Designing a minibinder against RNase VapC

The target is RNase VapC from a Poribacteria bacterium: MTDRSVVFDASVSAKWVIEEASSDAAHVLLNECIENDVEITVPPLWGYELDSIVRFRVSRGAMSDEDAASAYAFIDGMPLTVRQIGGVRRRARAIAAQANQRRVYDSIYAAHAEAEGCVLWTADRAYYRAVSGFLTHVHYLGESGTQ

The starting minibinder is: QRIRFRHILRKPLEVFILLAMKLLEKILKVMKKIKDNDDDDEDEEDKEEYKEELKELIEQLLKAIEYVFLFKEIFKKKIEEEEEEEEDDEEEED

Predicted structure:
């Protein structure tokens, strides 16, 4: 049983399987969670989003089928807990409305982290800015490898 | 350029190796707790909880080891493909 948890949304998790800005920082966070026994917890949406992200890159020629298979294998093997928490969808709808979001998906992660009593890391700057004025548990993973 | 490719290709393997090492550390700690409780009958319910925890950790470790071997093979294949592609590119240049 762990005393600490963290949530990563798909924007951070995608950096583990796709080389892009802040991928090194995303891997540092992942390794720190493993080294310090921090439970990574996600809603069921997480896996579906990551599969779609990988599929989209294949479809536009940005990733080979072989690299996609490796990415899917990594996603399948991730040491995280998928958890469906009651009330998260209702809370996510309220967060999205307050932040004037067109879609609920990002707010499902924020509501999930709120229910777990832990932080959410996101690499989506627009979402972070939309909620940081009223949610204190959402952290931004930017291009800050040189902190 | 080859150094950056090799670094990127090793990250998934490194993650599962780290995970396996952490799971093994937890297993050893739980085994020590079970051994220490053998001398104290008042802790039999705790001992049974440790045994269930140990079983779960062993299952997690076996899974992590499967991924270590999977990504070890993927990593070796990608290095071989990278070397072949570099040879083909050099042959096409004049």
């Amino acid at each position: 049983m762990t005393d600490r948890s963290v949530v990563f949304d798909a924007s951070v998790s995608a950096k583990w399987v796709i080389e892009e800005a802040s991928s090194d920082a995303a891997h540092v966070l992942l390794n720190e969670c493993i080294e310090n026994d921090v439970e990574i917890t996600v809603p069921p949406l997480w896996g579906y989003e990551l599969d779609s992200i990988v599929r989209f890159r294949v479809s536009r020629g940005a990733m080979s089928d072989e690299d996609a298979a490796s990415a899917y294998a990594f996603i399948d093997g991730m040491p995280l807990t998928v958890r469906q928490i009651g009330g998260v969808r209702r809370r996510a709808r309220a967060i999205a409305a307050q932040a004037n979001q067109r879609r609920v998906y990002d707010s499902i992660y924020a509501a999930h982290a709120e229910a777990e009593g832990c932080v959410l890391w996101t690499a989506d700057r627009a979402y972070y800015r939309a909620v940081s004025g009223f949610l204190t548990h959402v952290h931004y993973l930017g291009e800050s490898g040189t902190q | 350029q080859r150094i950056r490719f090799r670094h990127i290709l090793r990250k998934p393997l490194e993650v599962f190796i780290l995970l396996a090492m952490k799971l093994l550390e937890k297993i050893l700690k739980v085994m020590k707790k079970i051994k220490d409780n053998d001398d104290d009958d008042e802790d039999e319910e705790d001992k049974e909880e440790y045994k269930e925890e140990l079983k779960e950790l062993i299952e997690q470790l076996l899974k992590a080891i499967e991924y270590v071997f999977l990504f070890k093979e993927i990593f070796k294949k990608k290095i071989e493909e990278e070397e072949e592609e570099e040879e083909d590119d050099e042959e096409e240049e004049d």

Every structure and binding outcome here comes from computation rather than experiment.

1. What's the binding verdict on p.His7Gln and p.Phe16Met, both in helix 1 of the starting binder, our first template? Result: unfavorable, with much weaker predicted binding. Binder His7 has no steady contact, and Gln7 only grazes target Glu19. Met16 lies against target Phe74 and Gly77, just as Phe16 does. The contacts alone do not explain the drop, though a flexible methionine may cover this patch less well than a flat ring. The template stays.

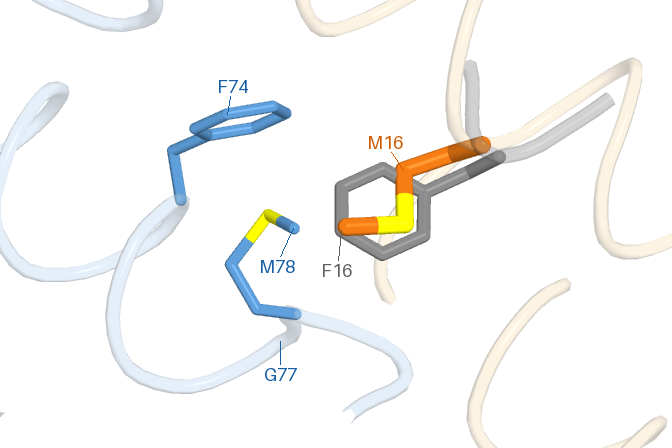
The p.Phe16Met substitution beside target Phe74, Gly77 and Met78, with the old side chain gray, the new one orange and target residues blue. The close-ups each come from a single predicted structure, whose polar contacts are dashed; some don't hold up in repeat predictions, and the text doesn't count them.

2. Do p.Glu14Lys and p.Leu18Val in helix 1, with p.Glu90Gly in a loop, bring about stronger predicted binding than the template's? Result: yes, stronger binding is predicted. The smaller Val18 keeps leucine's contacts with target Ile34 and Glu35 but gives up Asn31, which the previously idle position 14 now brushes. Position 90 makes no steady contact either way, while binder Lys11 gains a salt bridge to target Glu19. Added positive charge may suit this acidic surface, but no substitution is isolated. This variant becomes the template.

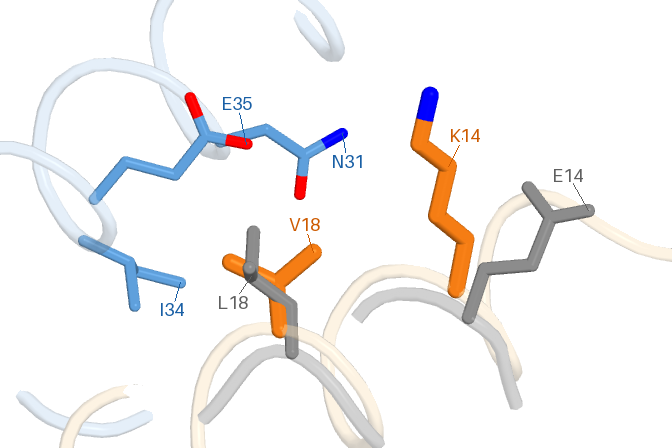
The p.Leu18Val and p.Glu14Lys substitutions near target Asn31, Ile34 and Glu35.

3. How would you characterise the impact on the bound state of p.Lys11Leu and p.Lys22Arg in helix 1, with p.Lys78Gln in helix 2? Result: the modelled complex is greatly destabilised, and no reliable binding arrangement emerges. In the template, Lys11 pairs with target Glu19 and Asp24, Lys78 pairs with target Asp67, and Lys22 hydrogen-bonds to the backbone of target Glu35. Leucine and glutamine cannot form salt bridges, a plausible cause of the loss. The template is kept.

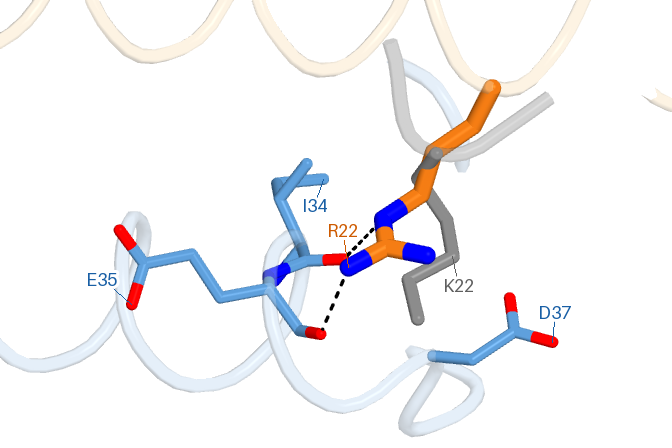
The p.Lys22Arg substitution with target Ile34, Glu35 and Asp37.

4. Is it true that p.Phe16Tyr, p.Leu19Ala and p.Lys78Leu would leave predicted binding unaffected? Result: no, it would drop sharply, leaving the binder's placement uncertain. Tyrosine adds a hydroxyl to the ring that rests on target Phe74 and Gly77. Alanine removes most of the side chain covering target Ile34 and Pro79, and leucine removes the charge facing target Asp67. Any of these could contribute, and none is carried forward.

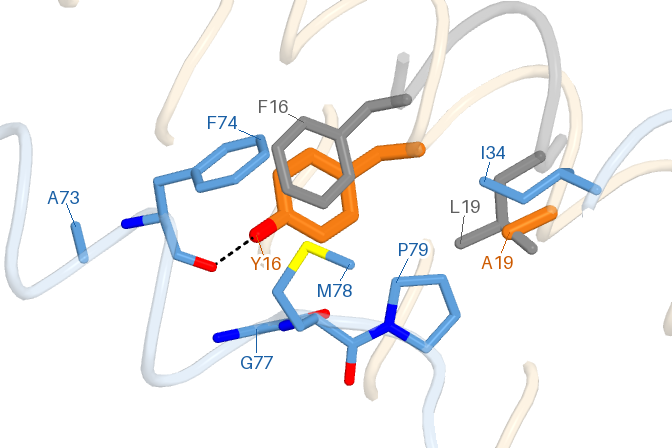
The p.Phe16Tyr and p.Leu19Ala substitutions with target Ile34, Phe74, Gly77 and Pro79.

5. What's the binding verdict on p.Phe5Gln in helix 1 and p.Ile74Phe in helix 2? Result: indifferent, with no real change predicted. Neither side chain at binder position 5 holds a steady contact. Binder Ile74 only skims target Ser70, whereas the larger phenylalanine lies across target Ala69, Ser70 and Ala73, and binder Phe71 also reaches Ser70. Broader contact does not necessarily improve a design, and the template stands.

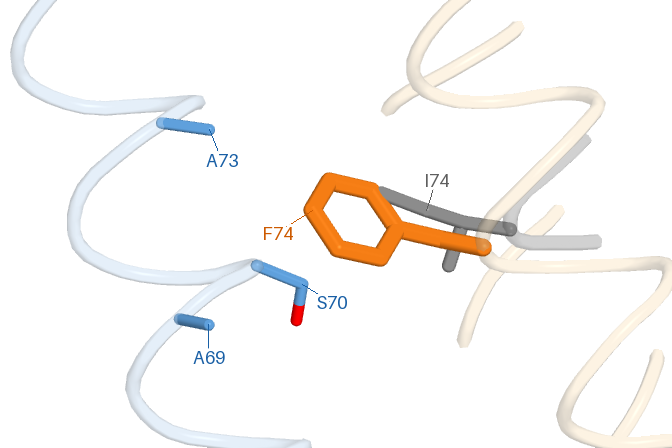
The p.Ile74Phe substitution beside target Ala69, Ser70 and Ala73.

6. Do p.Ile8Leu and p.Pro12Asn, a turn apart in helix 1, bring about stronger predicted binding than the template's? Result: yes, the prediction is for stronger binding. Binder Ile8 rests on target Glu19, whereas Leu8 nestles against target Trp16, Val17, Ile18 and His27, a more natural setting for a hydrocarbon side chain. Asn12 keeps proline's contact with target Phe74 and adds hydrogen bonds to target His27 and the Trp16 backbone. Replacing proline may also steady the helix. Binder Phe5 now meets target Met63, Asp67 and Ser70, although binder Lys11 loses its bridge to target Glu19. Either substitution or both may be responsible, and both enter the new template.

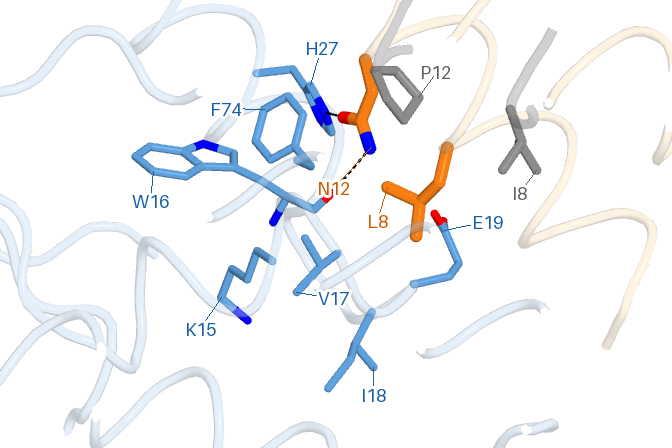
The p.Ile8Leu and p.Pro12Asn substitutions near target Trp16, Val17, Ile18, Glu19, His27 and Phe74, with the old binder laid onto the new pose.

7. How would you characterise the impact of p.Phe5Gln, p.Lys26Arg and p.Ile74Phe on the bound state? Result: its predicted stability is essentially unaltered. Gln5 keeps target Asp67 but lets go of Met63 and Ser70. Arg26, in helix 1, preserves lysine's salt bridge to target Asp37, and the new ring at binder position 74 again spreads from target Ser70 onto Ala69 and Ala73. These changes may each matter little, or may cancel. The template is unchanged.

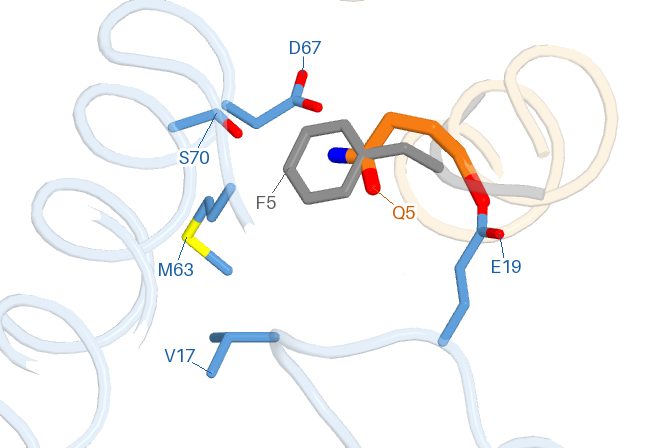
The p.Phe5Gln substitution near target Met63, Asp67 and Ser70.

8. Is it true that p.Leu9Asn and p.Leu19Lys in helix 1, with p.Tyr67Phe in helix 2, would leave predicted binding unaffected? Result: no, it would fall steeply, with no dependable model of the complex. In the template, Leu9 lightly touches target Ser70, Leu19 covers target Ile34 and Pro79, and Tyr67 rests on target Asp76 and Gly77. A charge on the nonpolar Ile34 and Pro79 patch is a likely liability, but the polar Asn9 and the missing tyrosine hydroxyl cannot be excluded. The template remains.

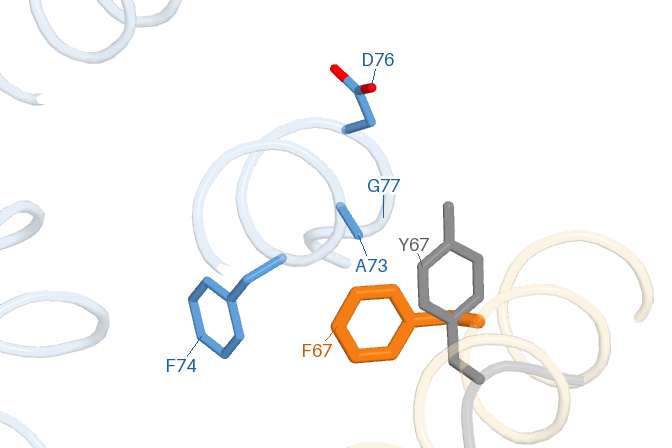
The p.Tyr67Phe substitution with target Ala73, Phe74, Asp76 and Gly77.

9. What's the binding verdict on p.Phe16Arg, p.Leu19Phe and p.Lys78Tyr? Result: unfavorable, with far weaker binding expected. Arg16 still lies on target Phe74 and Gly77, even adding a hydrogen bond to the Gly77 backbone, and Phe19 still covers target Ile34 and Pro79. Tyr78, however, has only a glancing contact with target Asp67 in place of a salt bridge, and binder Phe5 slips off target Met63 and Ser70. The lost ion pair and a charge on a nonpolar patch may outweigh the new bond. The variant is set aside.

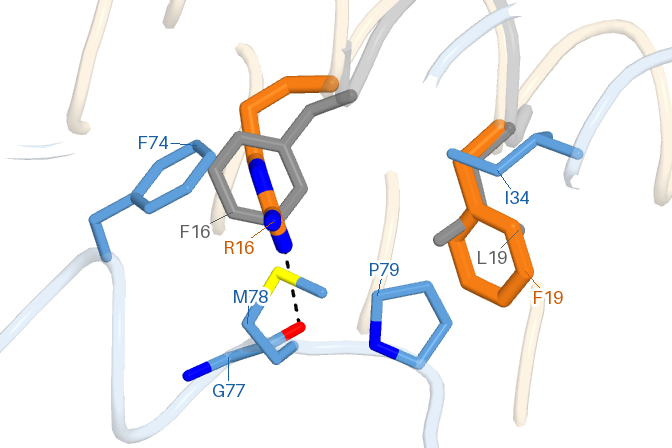
The p.Phe16Arg and p.Leu19Phe substitutions beside target Ile34, Phe74, Gly77 and Pro79.

10. Do p.Asn12Val and p.Leu19Met, with p.Glu81Pro in helix 2, bring about stronger predicted binding than the template's? Result: no, modelled binding weakens greatly. Val12 touches target Phe74 but cannot make asparagine's hydrogen bonds to target Trp16 and His27. Met19 keeps target Pro79 and loses Ile34. Pro81 removes a like charge near target Glu66, which now pairs with binder Lys78, but proline can disrupt a helix. The electrostatic relief apparently falls short of the losses, so the template stays.

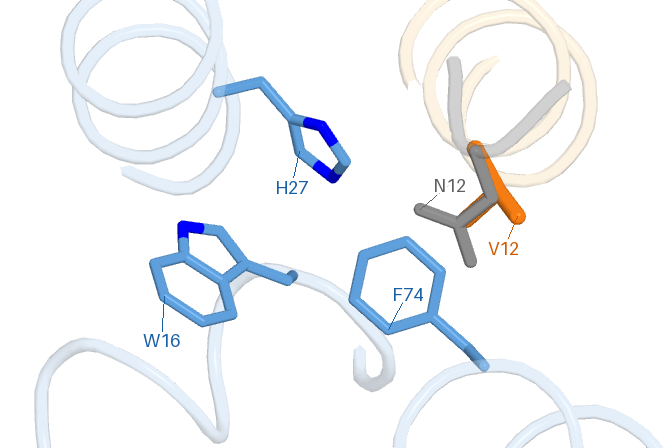
The p.Asn12Val substitution with target Trp16, His27 and Phe74.

11. How would you characterise the impact on the bound state of p.Phe5Gln, with p.Asp88Glu in helix 2? Result: the computed bound state is about as stable as before. Binder position 88 has no steady contact with either side chain. Gln5 again keeps only target Asp67, while binder Lys11 regains target Glu19 and binder Leu8 loses target Trp16. Since the partner substitution is so mild, the ring of Phe5 looks dispensable. The template is retained.

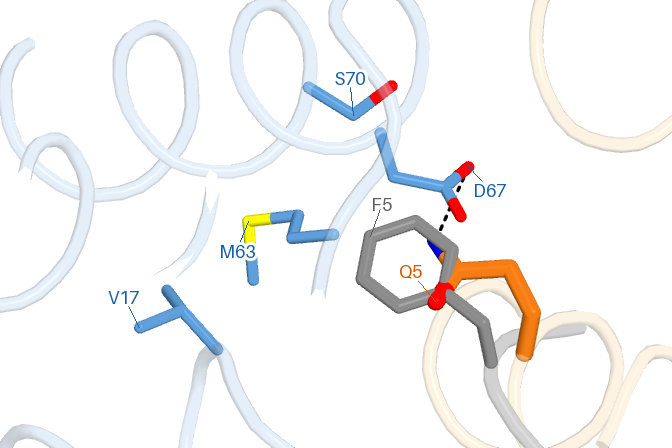
The p.Phe5Gln substitution with target Val17, Met63, Asp67 and Ser70.

12. Is it true that p.Leu9Thr and p.Lys11Arg, with p.Phe71Asn in helix 2, would leave predicted binding unaffected? Result: no, it would drop a long way. Thr9 loses leucine's faint contact with target Ser70. Arg11 keeps target Asp24 and His27 and adds a salt bridge to Glu19. Asn71 trades the ring's packing against target Ala73 and Phe74 for a hydrogen bond to Ser70, and binder Val15 also leaves target Phe74. Uncovering this nonpolar patch seems the likeliest cost. The template stands.

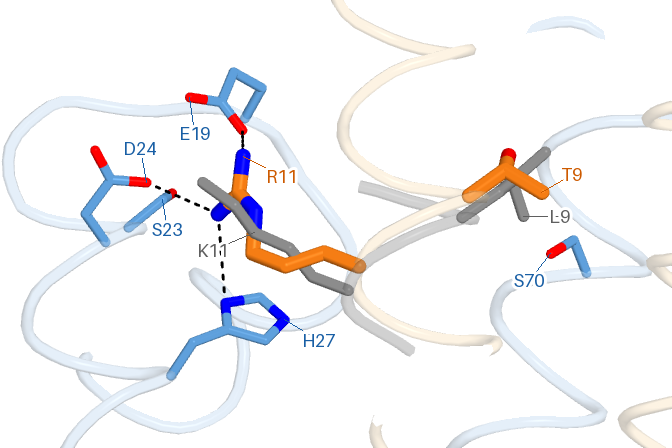
The p.Lys11Arg and p.Leu9Thr substitutions near target Glu19, Asp24, His27 and Ser70.

13. What's the binding verdict on p.Leu19Met and p.Phe71His? Result: unfavorable, with a large predicted loss of binding. Met19 keeps both of leucine's partners, target Ile34 and Pro79. His71 leaves target Ala73 and Phe74 to hydrogen-bond with Ser70, while binder Val15 loses target Phe74 and binder Val18 loses target Ile34. The resemblance to the Asn71 variant suggests that a polar group serves this site poorly, though methionine may share the blame. Neither substitution is kept.

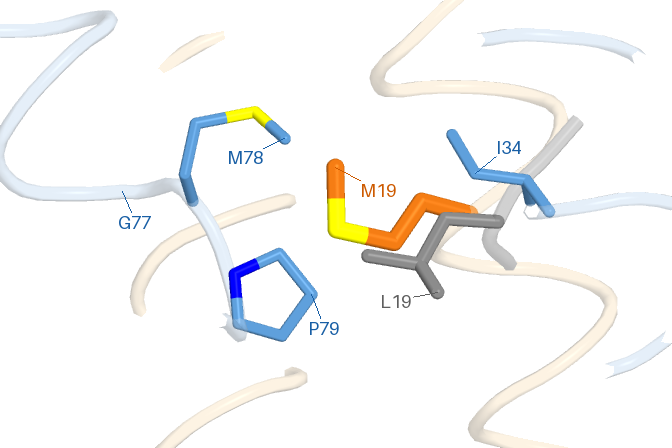
The p.Leu19Met substitution beside target Ile34, Gly77, Met78 and Pro79.

14. Do p.Arg4Ser and p.Leu19Tyr, both in helix 1, bring about stronger predicted binding than the template's? Result: no; predicted binding roughly matches it. Binder position 4 only brushes target Glu19, before and after. Tyr19 takes over leucine's contacts with target Ile34 and Pro79. The site apparently has room for a ring, which hints that Phe19 was not the main problem in variant 9. The template stays.

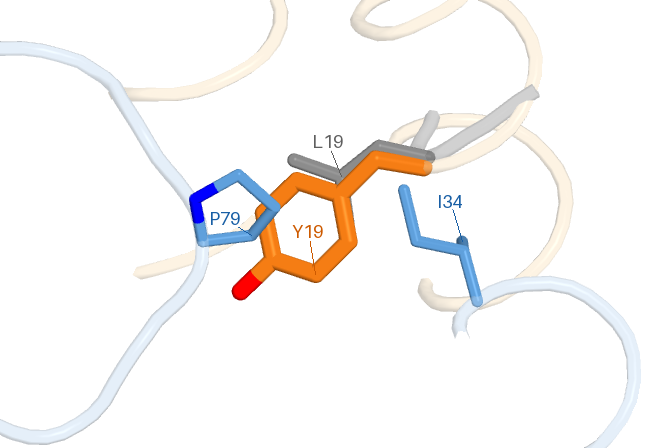
The p.Leu19Tyr substitution with target Ile34 and Pro79.

15. How would you characterise the impact of p.Leu8Trp and p.Lys11Leu on the bound state? Result: the modelled complex is destabilised. Trp8 keeps target Trp16 and Val17 and hydrogen-bonds to the Trp16 backbone, but exchanges Ile18 and His27 for Glu19. Leu11 still touches target Asp24 and His27 without the salt bridge, and binder His7 now hydrogen-bonds to target Asp24. Excess bulk at position 8, lost charge at 11, or both could explain the decline. The template is kept.

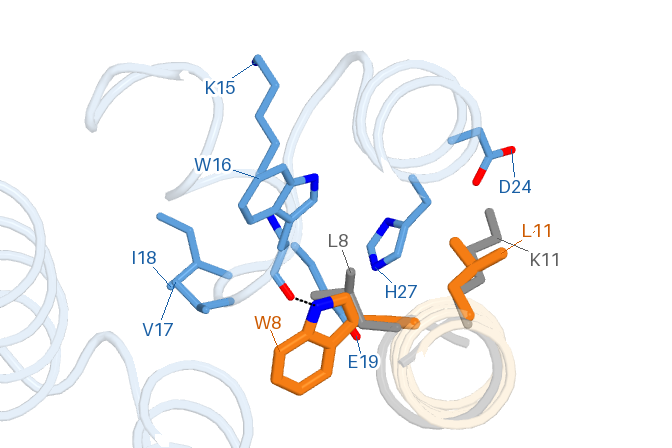
The p.Leu8Trp and p.Lys11Leu substitutions near target Trp16, Val17, Ile18, Glu19, Asp24 and His27.

16. Is it true that p.Leu8Ala, p.Phe16Asn and p.Glu81Phe would leave predicted binding unaffected? Result: no, it would fall heavily, and the binder finds no convincing placement. Alanine is probably too short to replace Leu8 against target Trp16, Val17, Ile18 and His27, and asparagine offers little nonpolar surface to target Phe74 and Gly77. Removing the negative charge near target Glu66 does not rescue the variant, and the template remains.

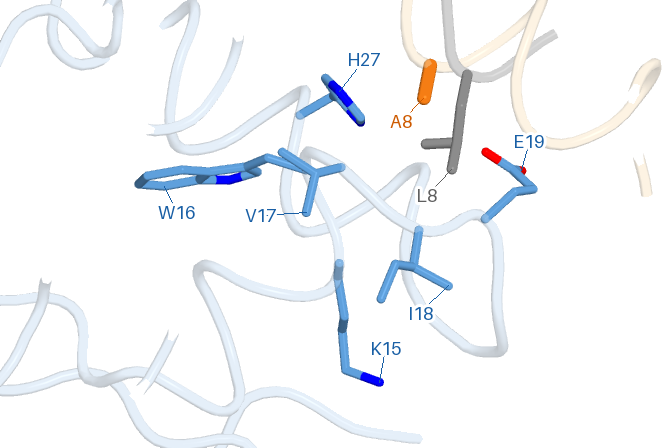
The p.Leu8Ala substitution with target Trp16, Val17, Ile18 and His27.

17. What's the binding verdict on p.Leu8Asp, p.Asn12Tyr and p.Lys22Ile? Result: unfavorable, with weaker binding predicted. Asp8 gives up leucine's packing and puts a negative charge near target Glu19. Tyr12 lies against target Val17, Ser70 and Phe74 but lacks asparagine's hydrogen bonds. Ile22 still touches target Glu35 and Asp37, without the bond to the Glu35 backbone. The extra aromatic packing seems not to offset these losses, so the template stands.

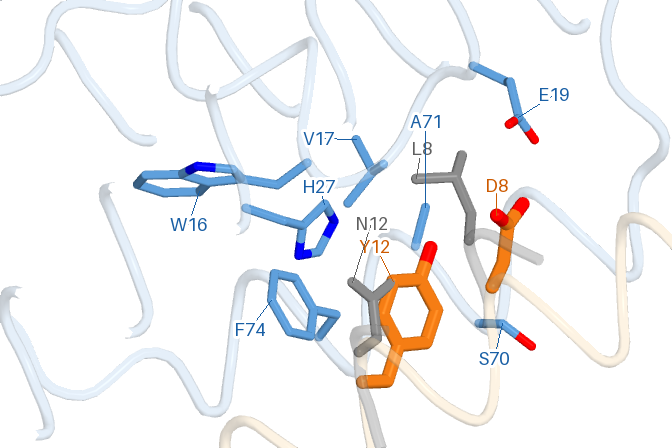
The p.Asn12Tyr and p.Leu8Asp substitutions near target Trp16, Val17, Glu19, His27, Ser70 and Phe74.

18. Do p.Phe16Gly and p.Lys22Val bring about stronger predicted binding than the template's? Result: no, computed binding is far weaker. Gly16 has no side chain to cover target Phe74 and Gly77, and may also loosen the helix. Val22 touches target Ile34 but loses Glu35, its backbone hydrogen bond included, and Asp37. Binder Tyr67 shifts from target Asp76 toward Phe74, apparently without making up for the missing ring. The template is unchanged.

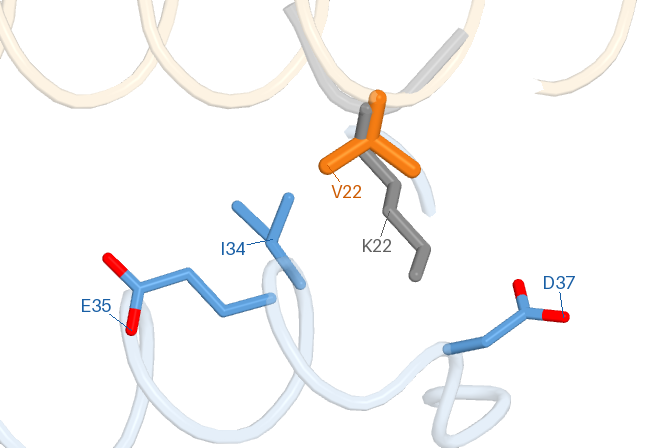
The p.Lys22Val substitution beside target Ile34, Glu35 and Asp37.

The best design is variant 6, which carries p.Ile8Leu, p.Pro12Asn, p.Glu14Lys, p.Leu18Val and p.Glu90Gly. Its interface is modelled with confidence, and it is predicted to bind far better than the starting design: QRIRFRHLLRKNLKVFIVLAMKLLEKILKVMKKIKDNDDDDEDEEDKEEYKEELKELIEQLLKAIEYVFLFKEIFKKKIEEEEEEEEDDGEEED

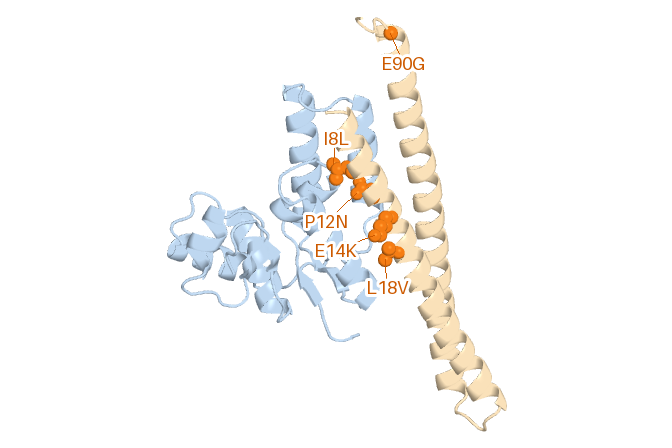
The whole final complex, with the target pale blue, the binder pale orange and side chains that differ from the start as orange spheres.

What does this target want from a binder? Every variant combines substitutions, so each preference is an inference. The predictions favor nonpolar cover around target Phe74, supplied by binder Val15, Phe16 and Phe71, with Tyr67 alongside. Every variant replacing binder Phe16 or Phe71 fares much worse, even when it gains a hydrogen bond. Binder position 8 appears to need a medium hydrophobic side chain, with leucine fitting against target Trp16, Val17, Ile18 and His27. At binder position 12, asparagine supplies hydrogen bonds that proline, valine and tyrosine do not. Binder Val18 and Leu19 cover target Ile34, and tyrosine is tolerated at 19, although the variants with methionine or phenylalanine there fare poorly.

Around this core, the predictions favor positive side chains facing the target's acids: binder Lys11 at Asp24, Lys22 near Glu35, Lys26 at Asp37 and Lys78 at Asp67. Binder positions 4, 5, 74 and 88 look forgiving of the substitutions tried. They argue against stripping those lysines of their charge, shrinking or charging the nonpolar anchors, and giving up packing on target Phe74 for a hydrogen bond.